The target is the CRISPR system Cms protein Csm2, from bacteria.

Target sequence: MGYFDSSGNIRTELLDGDAKKIAETFVKINPRTNKTDRNTGRTLSSAQLRRFFGEFRQLEKKVNLMGFEKVKPLIKMVKSKASYAANPSNPKIPSSFRTFLTANVDEINGEKDFEAFMLHFEAVVGFFYGIPGVSNR

Starting binder sequence: NEEEEEEEEEFILLIFIQMEEILWENADEDPEVIEKLLEEKLEELKDQMSEKSYKMMKKIAKELFQ

Every structure and binding change here is a computed prediction, not a measurement.

## Design 1

Problem: True or false: changing the binder's E to H at position 9 and W to Y at position 24 weakens predicted binding.

Solution: False, predicted binding strengthens. In the binder's first helix, H9 trades a salt bridge with target K92 for packing against target Y84 and K92. Y24, a smaller aromatic, keeps tryptophan's contacts with target K62 and M66, and binder E20 now reaches target M77. Neither replacement can be credited alone. This becomes the parent sequence, the best so far and the base for further replacements.

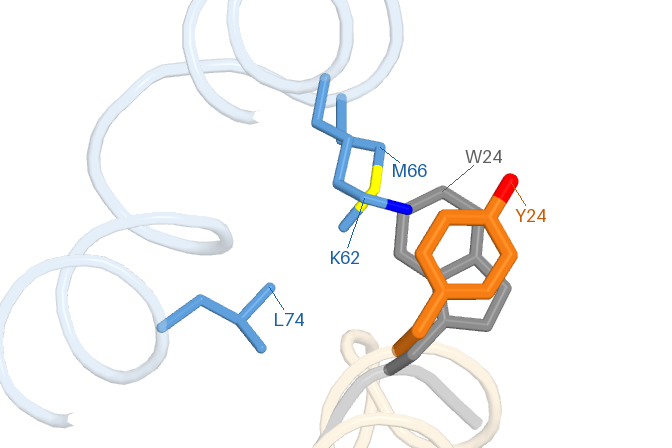
W to Y at position 24 near target K62, M66 and L74, with the old side chain gray, the new one orange and target residues blue. Dashes in these pictures mark polar contacts in a single prediction; the text counts only contacts that most of the models share.

## Design 2

Problem: Is L to A at position 64 predicted to harm or help the complex?

Solution: Harm it. L64, in the binder's third helix, rests against target K76 and M77, while alanine only grazes these and P73. A lone methyl group is probably too short to fill the space. The parent sequence stays.

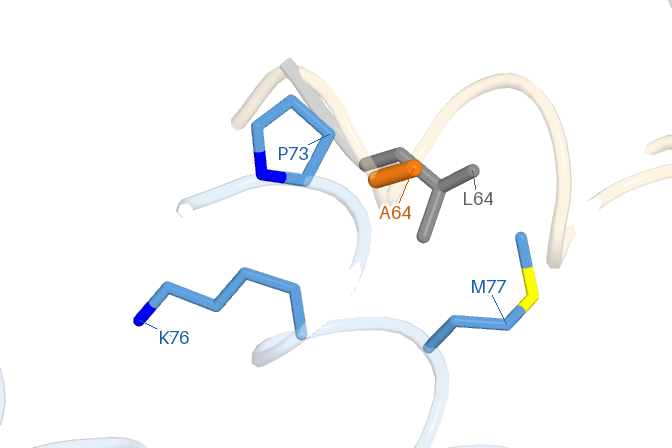
L to A at position 64, with target P73, K76 and M77.

## Design 3

Problem: Do L to Y at position 23 and A to P at position 27 favour or disfavour predicted binding?

Solution: They strongly disfavour it. In the parent sequence, L23 lies against target P73 and L74, and A27, in the following loop, meets target K70. The variant has no reliable modelled placement. Tyrosine may crowd the patch, or proline may distort the loop. Both are dropped.

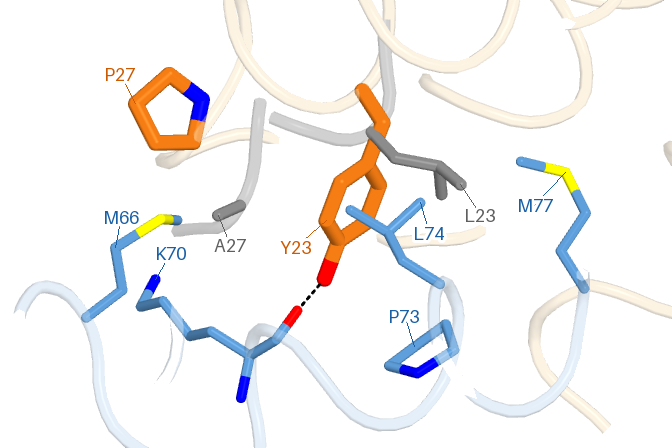
L to Y at position 23 and A to P at position 27, with target K70, P73 and L74.

## Design 4

Problem: How does I to L at position 12 change predicted binding?

Solution: It erodes it sharply. Both isomers pack against target Y84 from the first helix, so the contacts do not explain the loss. Isoleucine's branch near the backbone may give a closer fit. I12 stays.

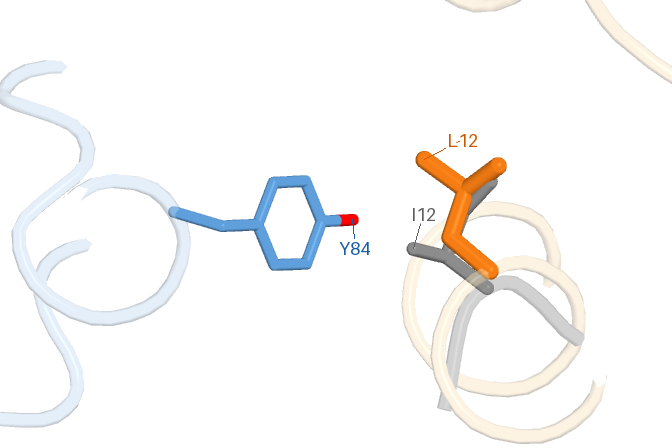
I to L at position 12, beside target Y84.

## Design 5

Problem: With H to W at position 9 and I to Y at position 12, is the binder expected to keep, gain or lose binding?

Solution: It is likely to lose much of it. H9 and I12 both touch target Y84, with H9 also meeting target K92, but the variant cannot be placed with confidence. Two enlarged side chains may overcrowd this spot. Neither is kept.

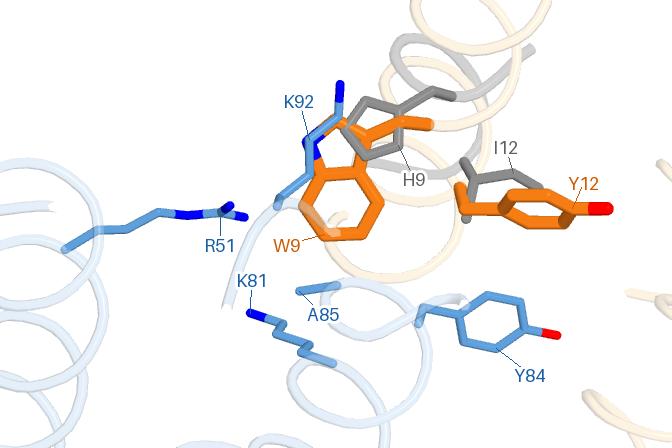
H to W at position 9 and I to Y at position 12, with target Y84 and K92.

## Design 6

Problem: Would F to R at position 16 be predicted to mature affinity?

Solution: No, predicted affinity falls steeply. F16, midway along the first helix, nestles among target M77, S80, K81 and Y84. Arginine yields no dependable complex, perhaps because it puts a positive charge in a nonpolar site beside K81. F16 stays.

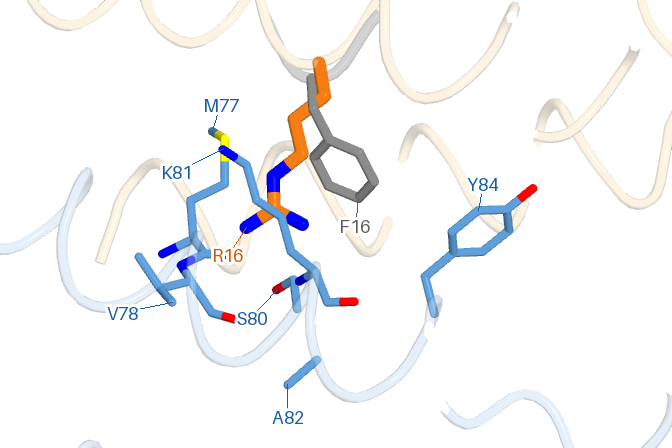
F to R at position 16, laid onto the parent sequence's pose, with target M77, S80, K81 and Y84.

## Design 7

Problem: True or false: I to F at position 12 makes a weaker predicted binder.

Solution: True, and by a wide margin. Isoleucine's contact with target Y84 gives way to an uncertain binding arrangement. Aromatic rings can stack, but this position may lack room for one. The parent sequence stands.

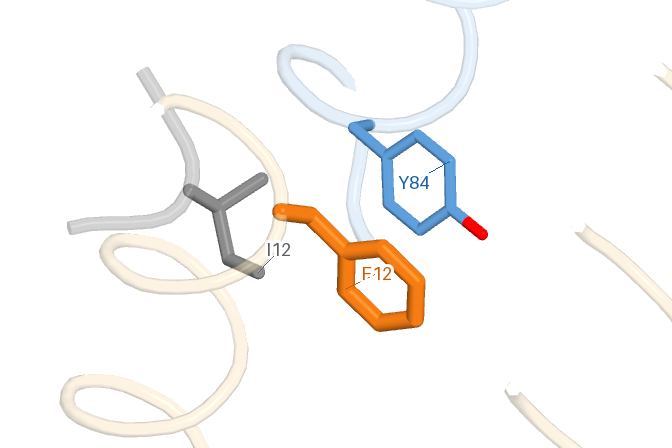
I to F at position 12, beside target Y84.

## Design 8

Problem: Is F to N at position 16 expected to be harmful or helpful to the complex?

Solution: Very harmful. The prediction settles on no clear complex. A small polar amide probably cannot cover the surface that the ring occupies between target M77 and Y84. The replacement is discarded.

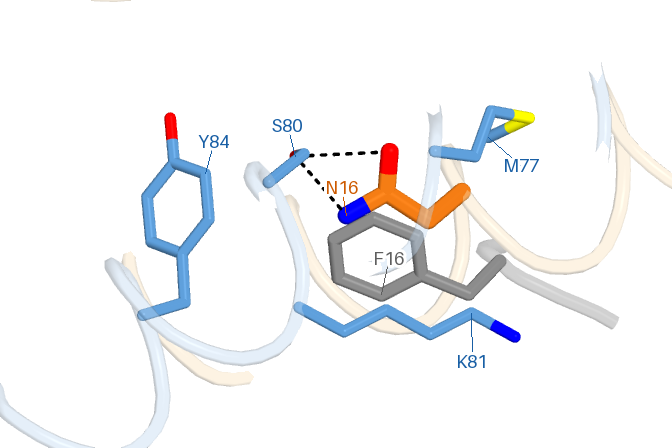
F to N at position 16, with target M77, S80, K81 and Y84.

## Design 9

Problem: Does I to E at position 12 favour or disfavour modelled binding?

Solution: It heavily disfavours it, leaving the binder's placement unresolved. A carboxylate is costly to remove from water and is likely a poor substitute for hydrocarbon against target Y84. With leucine and phenylalanine also faring badly, shape seems to matter as well as polarity. I12 remains.

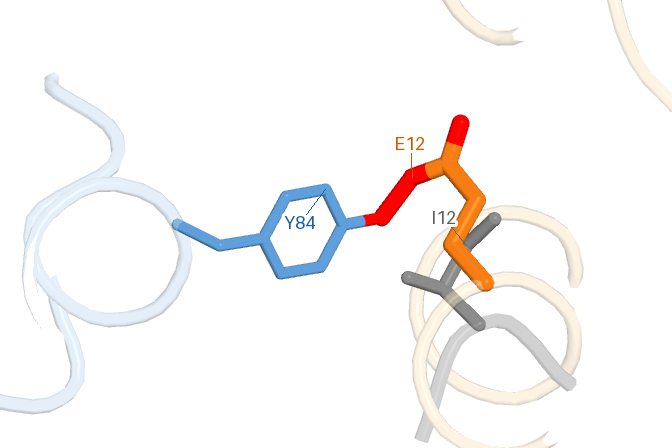
I to E at position 12, beside target Y84.

## Design 10

Problem: How do F to I at position 16 and M to Q at position 19 change predicted binding?

Solution: They erode it severely. F16 and M19 both cover target M77 in the parent sequence, and the variant finds no convincing fit. Losing the ring or making position 19 polar could each be responsible. Neither carries forward.

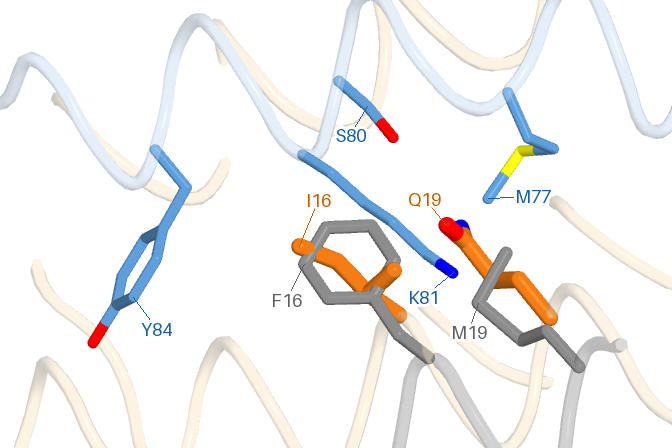
F to I at position 16 and M to Q at position 19, with target M77, S80, K81 and Y84.

## Design 11

Problem: With L to V at position 64, is the binder expected to keep, gain or lose binding?

Solution: It is likely to gain a great deal. Valine keeps leucine's contacts with target K76 and M77 and adds P73. Binder I60 now packs against target M77, and binder E20 against target K81. Valine may let the helices settle closer while filling space that alanine leaves empty. This becomes the parent sequence.

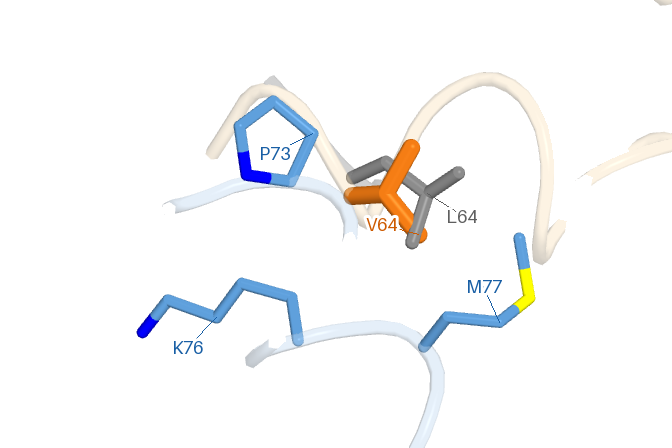
L to V at position 64, with target P73, K76 and M77.

## Design 12

Problem: Would E to Q at position 8 be predicted to mature affinity?

Solution: No, predicted affinity drops. Either side chain only brushes target Y84 from the first helix, so direct contacts offer no explanation. The lost negative charge might matter near a lysine-rich target surface. E8 stays.

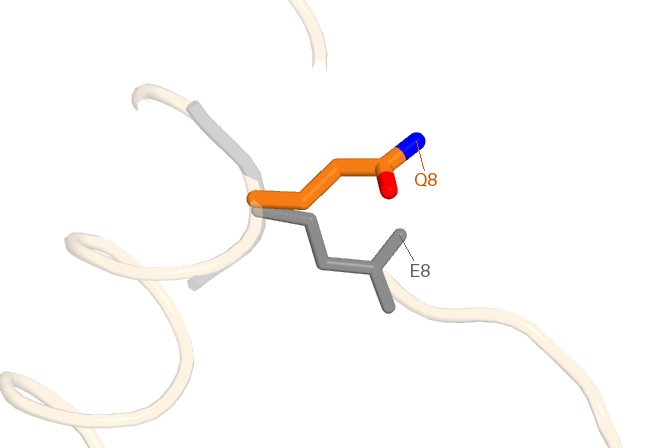
E to Q at position 8, with no target residue close enough to be drawn.

## Design 13

Problem: True or false: F to W at position 16 weakens predicted binding.

Solution: True, greatly. No trustworthy complex emerges. Tryptophan is aromatic too, but its double ring may be too large for the space among target M77, S80, K81 and Y84. F16 is retained.

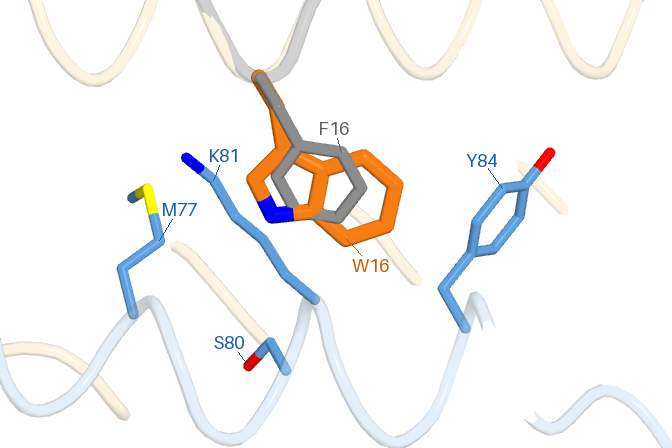
F to W at position 16, with target M77, S80, K81 and Y84.

## Design 14

Problem: Are F to A at position 16 and E to I at position 20 predicted to harm or help the complex?

Solution: They harm it badly, and the binder's position becomes uncertain. Alanine removes the ring. Isoleucine removes a charge close to target E55, but also gives up E20's salt bridge with target K81. Since every single replacement of F16 does poorly, the pair says little about position 20. Both are dropped.

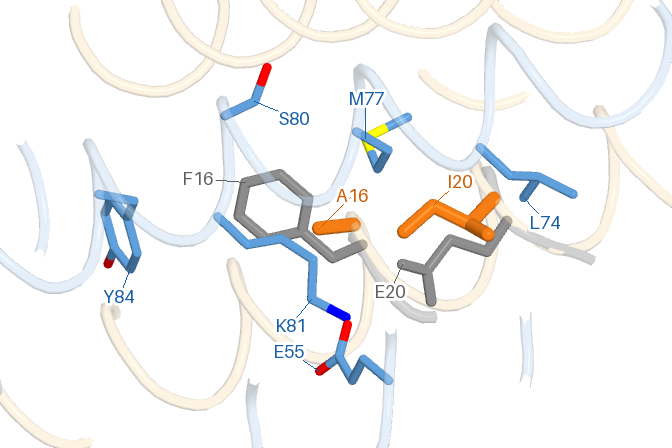
F to A at position 16 and E to I at position 20, laid onto the parent sequence's pose, with target E55, M77, K81 and Y84.

## Design 15

Problem: Does L to G at position 23 favour or disfavour predicted binding?

Solution: It strongly disfavours it, with no well-defined complex. Glycine offers no side chain to cover target P73 and L74, and its flexibility may loosen the first helix. L23 stays.

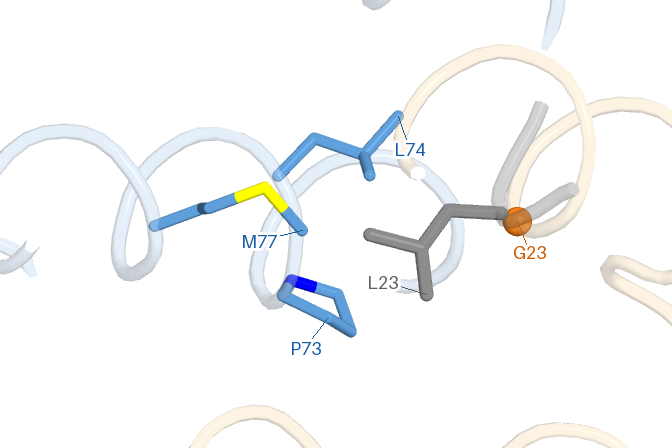
L to G at position 23, with target P73, L74 and M77.

## Design 16

Problem: How do E to L at position 5 and L to N at position 13 change predicted binding?

Solution: They boost it. Both sit in the first helix, at the interface's rim. E5 has no lasting target contact, whereas L5 grazes target N90. L13 skims target R51, and N13 skims both R51 and Y84. Such light contacts neither explain the gain nor show which replacement supplies it. Both enter the parent sequence.

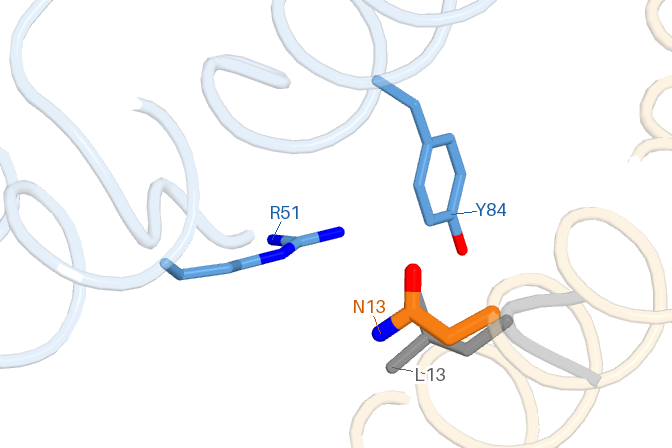
L to N at position 13, with target R51 and Y84.

## Design 17

Problem: With N to D at position 13 and F to I at position 65, is the binder expected to keep, gain or lose binding?

Solution: It is likely to lose a great deal. D13 still brushes target R51 but no longer Y84, and I65, in the third helix, loses phenylalanine's hold on target P73. Binder E6 loses a hydrogen bond to target N90, while binder E20 and V64 stop packing against target K81 and P73, respectively. Binder Q66 gains a backbone hydrogen bond to target K76. The thinner packing may explain the loss, though neither replacement is isolated. The parent sequence is unchanged.

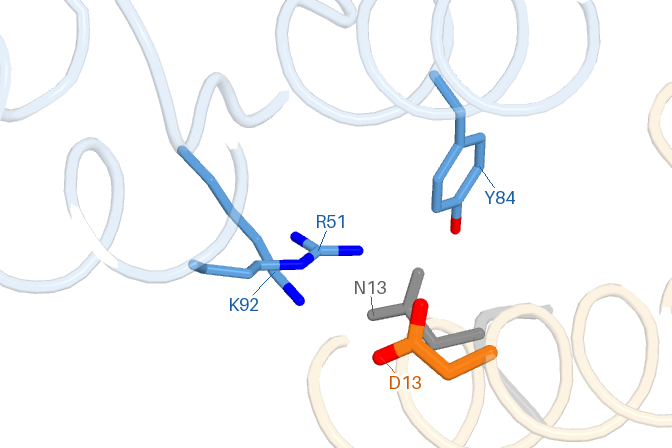
N to D at position 13, with target R51, Y84 and K92.

## Design 18

Problem: Would I to T at position 60 be predicted to mature affinity?

Solution: No, it lowers predicted affinity. From the third helix, threonine keeps isoleucine's contacts with target M77 and S80 and adds a hydrogen bond to S80, but binder E20 stops packing against target K81. The new bond apparently does not repay the lost nonpolar bulk. I60 stays.

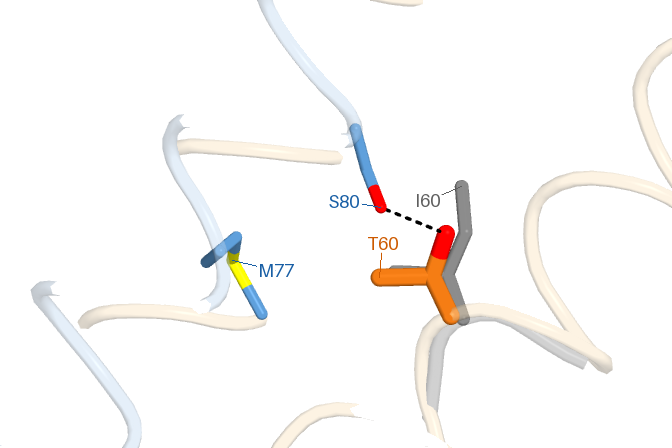
I to T at position 60, with target M77 and S80.

## What the target wants

Design 16 is the best overall, with a confidently modelled interface and far better predicted binding than the start. It carries L5, H9, N13, Y24 and V64.

Final binder sequence: NEEELEEEHEFINLIFIQMEEILYENADEDPEVIEKLLEEKLEELKDQMSEKSYKMMKKIAKEVFQ

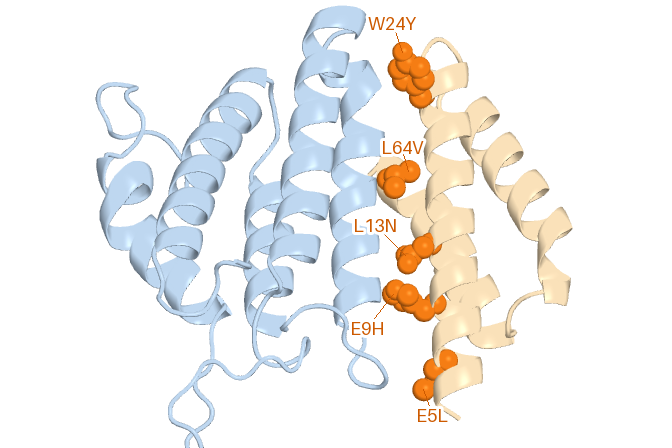
The whole final complex, with the target pale blue, the binder pale orange and side chains that differ from the start as orange spheres.

The predictions favour closely fitted nonpolar side chains along the target helix running through P73, M77 and Y84. On the binder, they favour phenylalanine at 16, isoleucine at 12 and 60, leucine at 23, and valine over leucine or alanine at 64. Binder M19, M56 and F65 extend this packing, as do H9 and Y24 at either end, though none is tested alone.

Around that core, the modelled complex pairs binder E6, E20 and D28 with target K92, K81 and K70, respectively, and the predictions prefer glutamate to glutamine at binder position 8. They argue against resizing or charging positions 12 and 16, removing the side chain at 23, and trading nonpolar bulk at 60 for a hydrogen bond.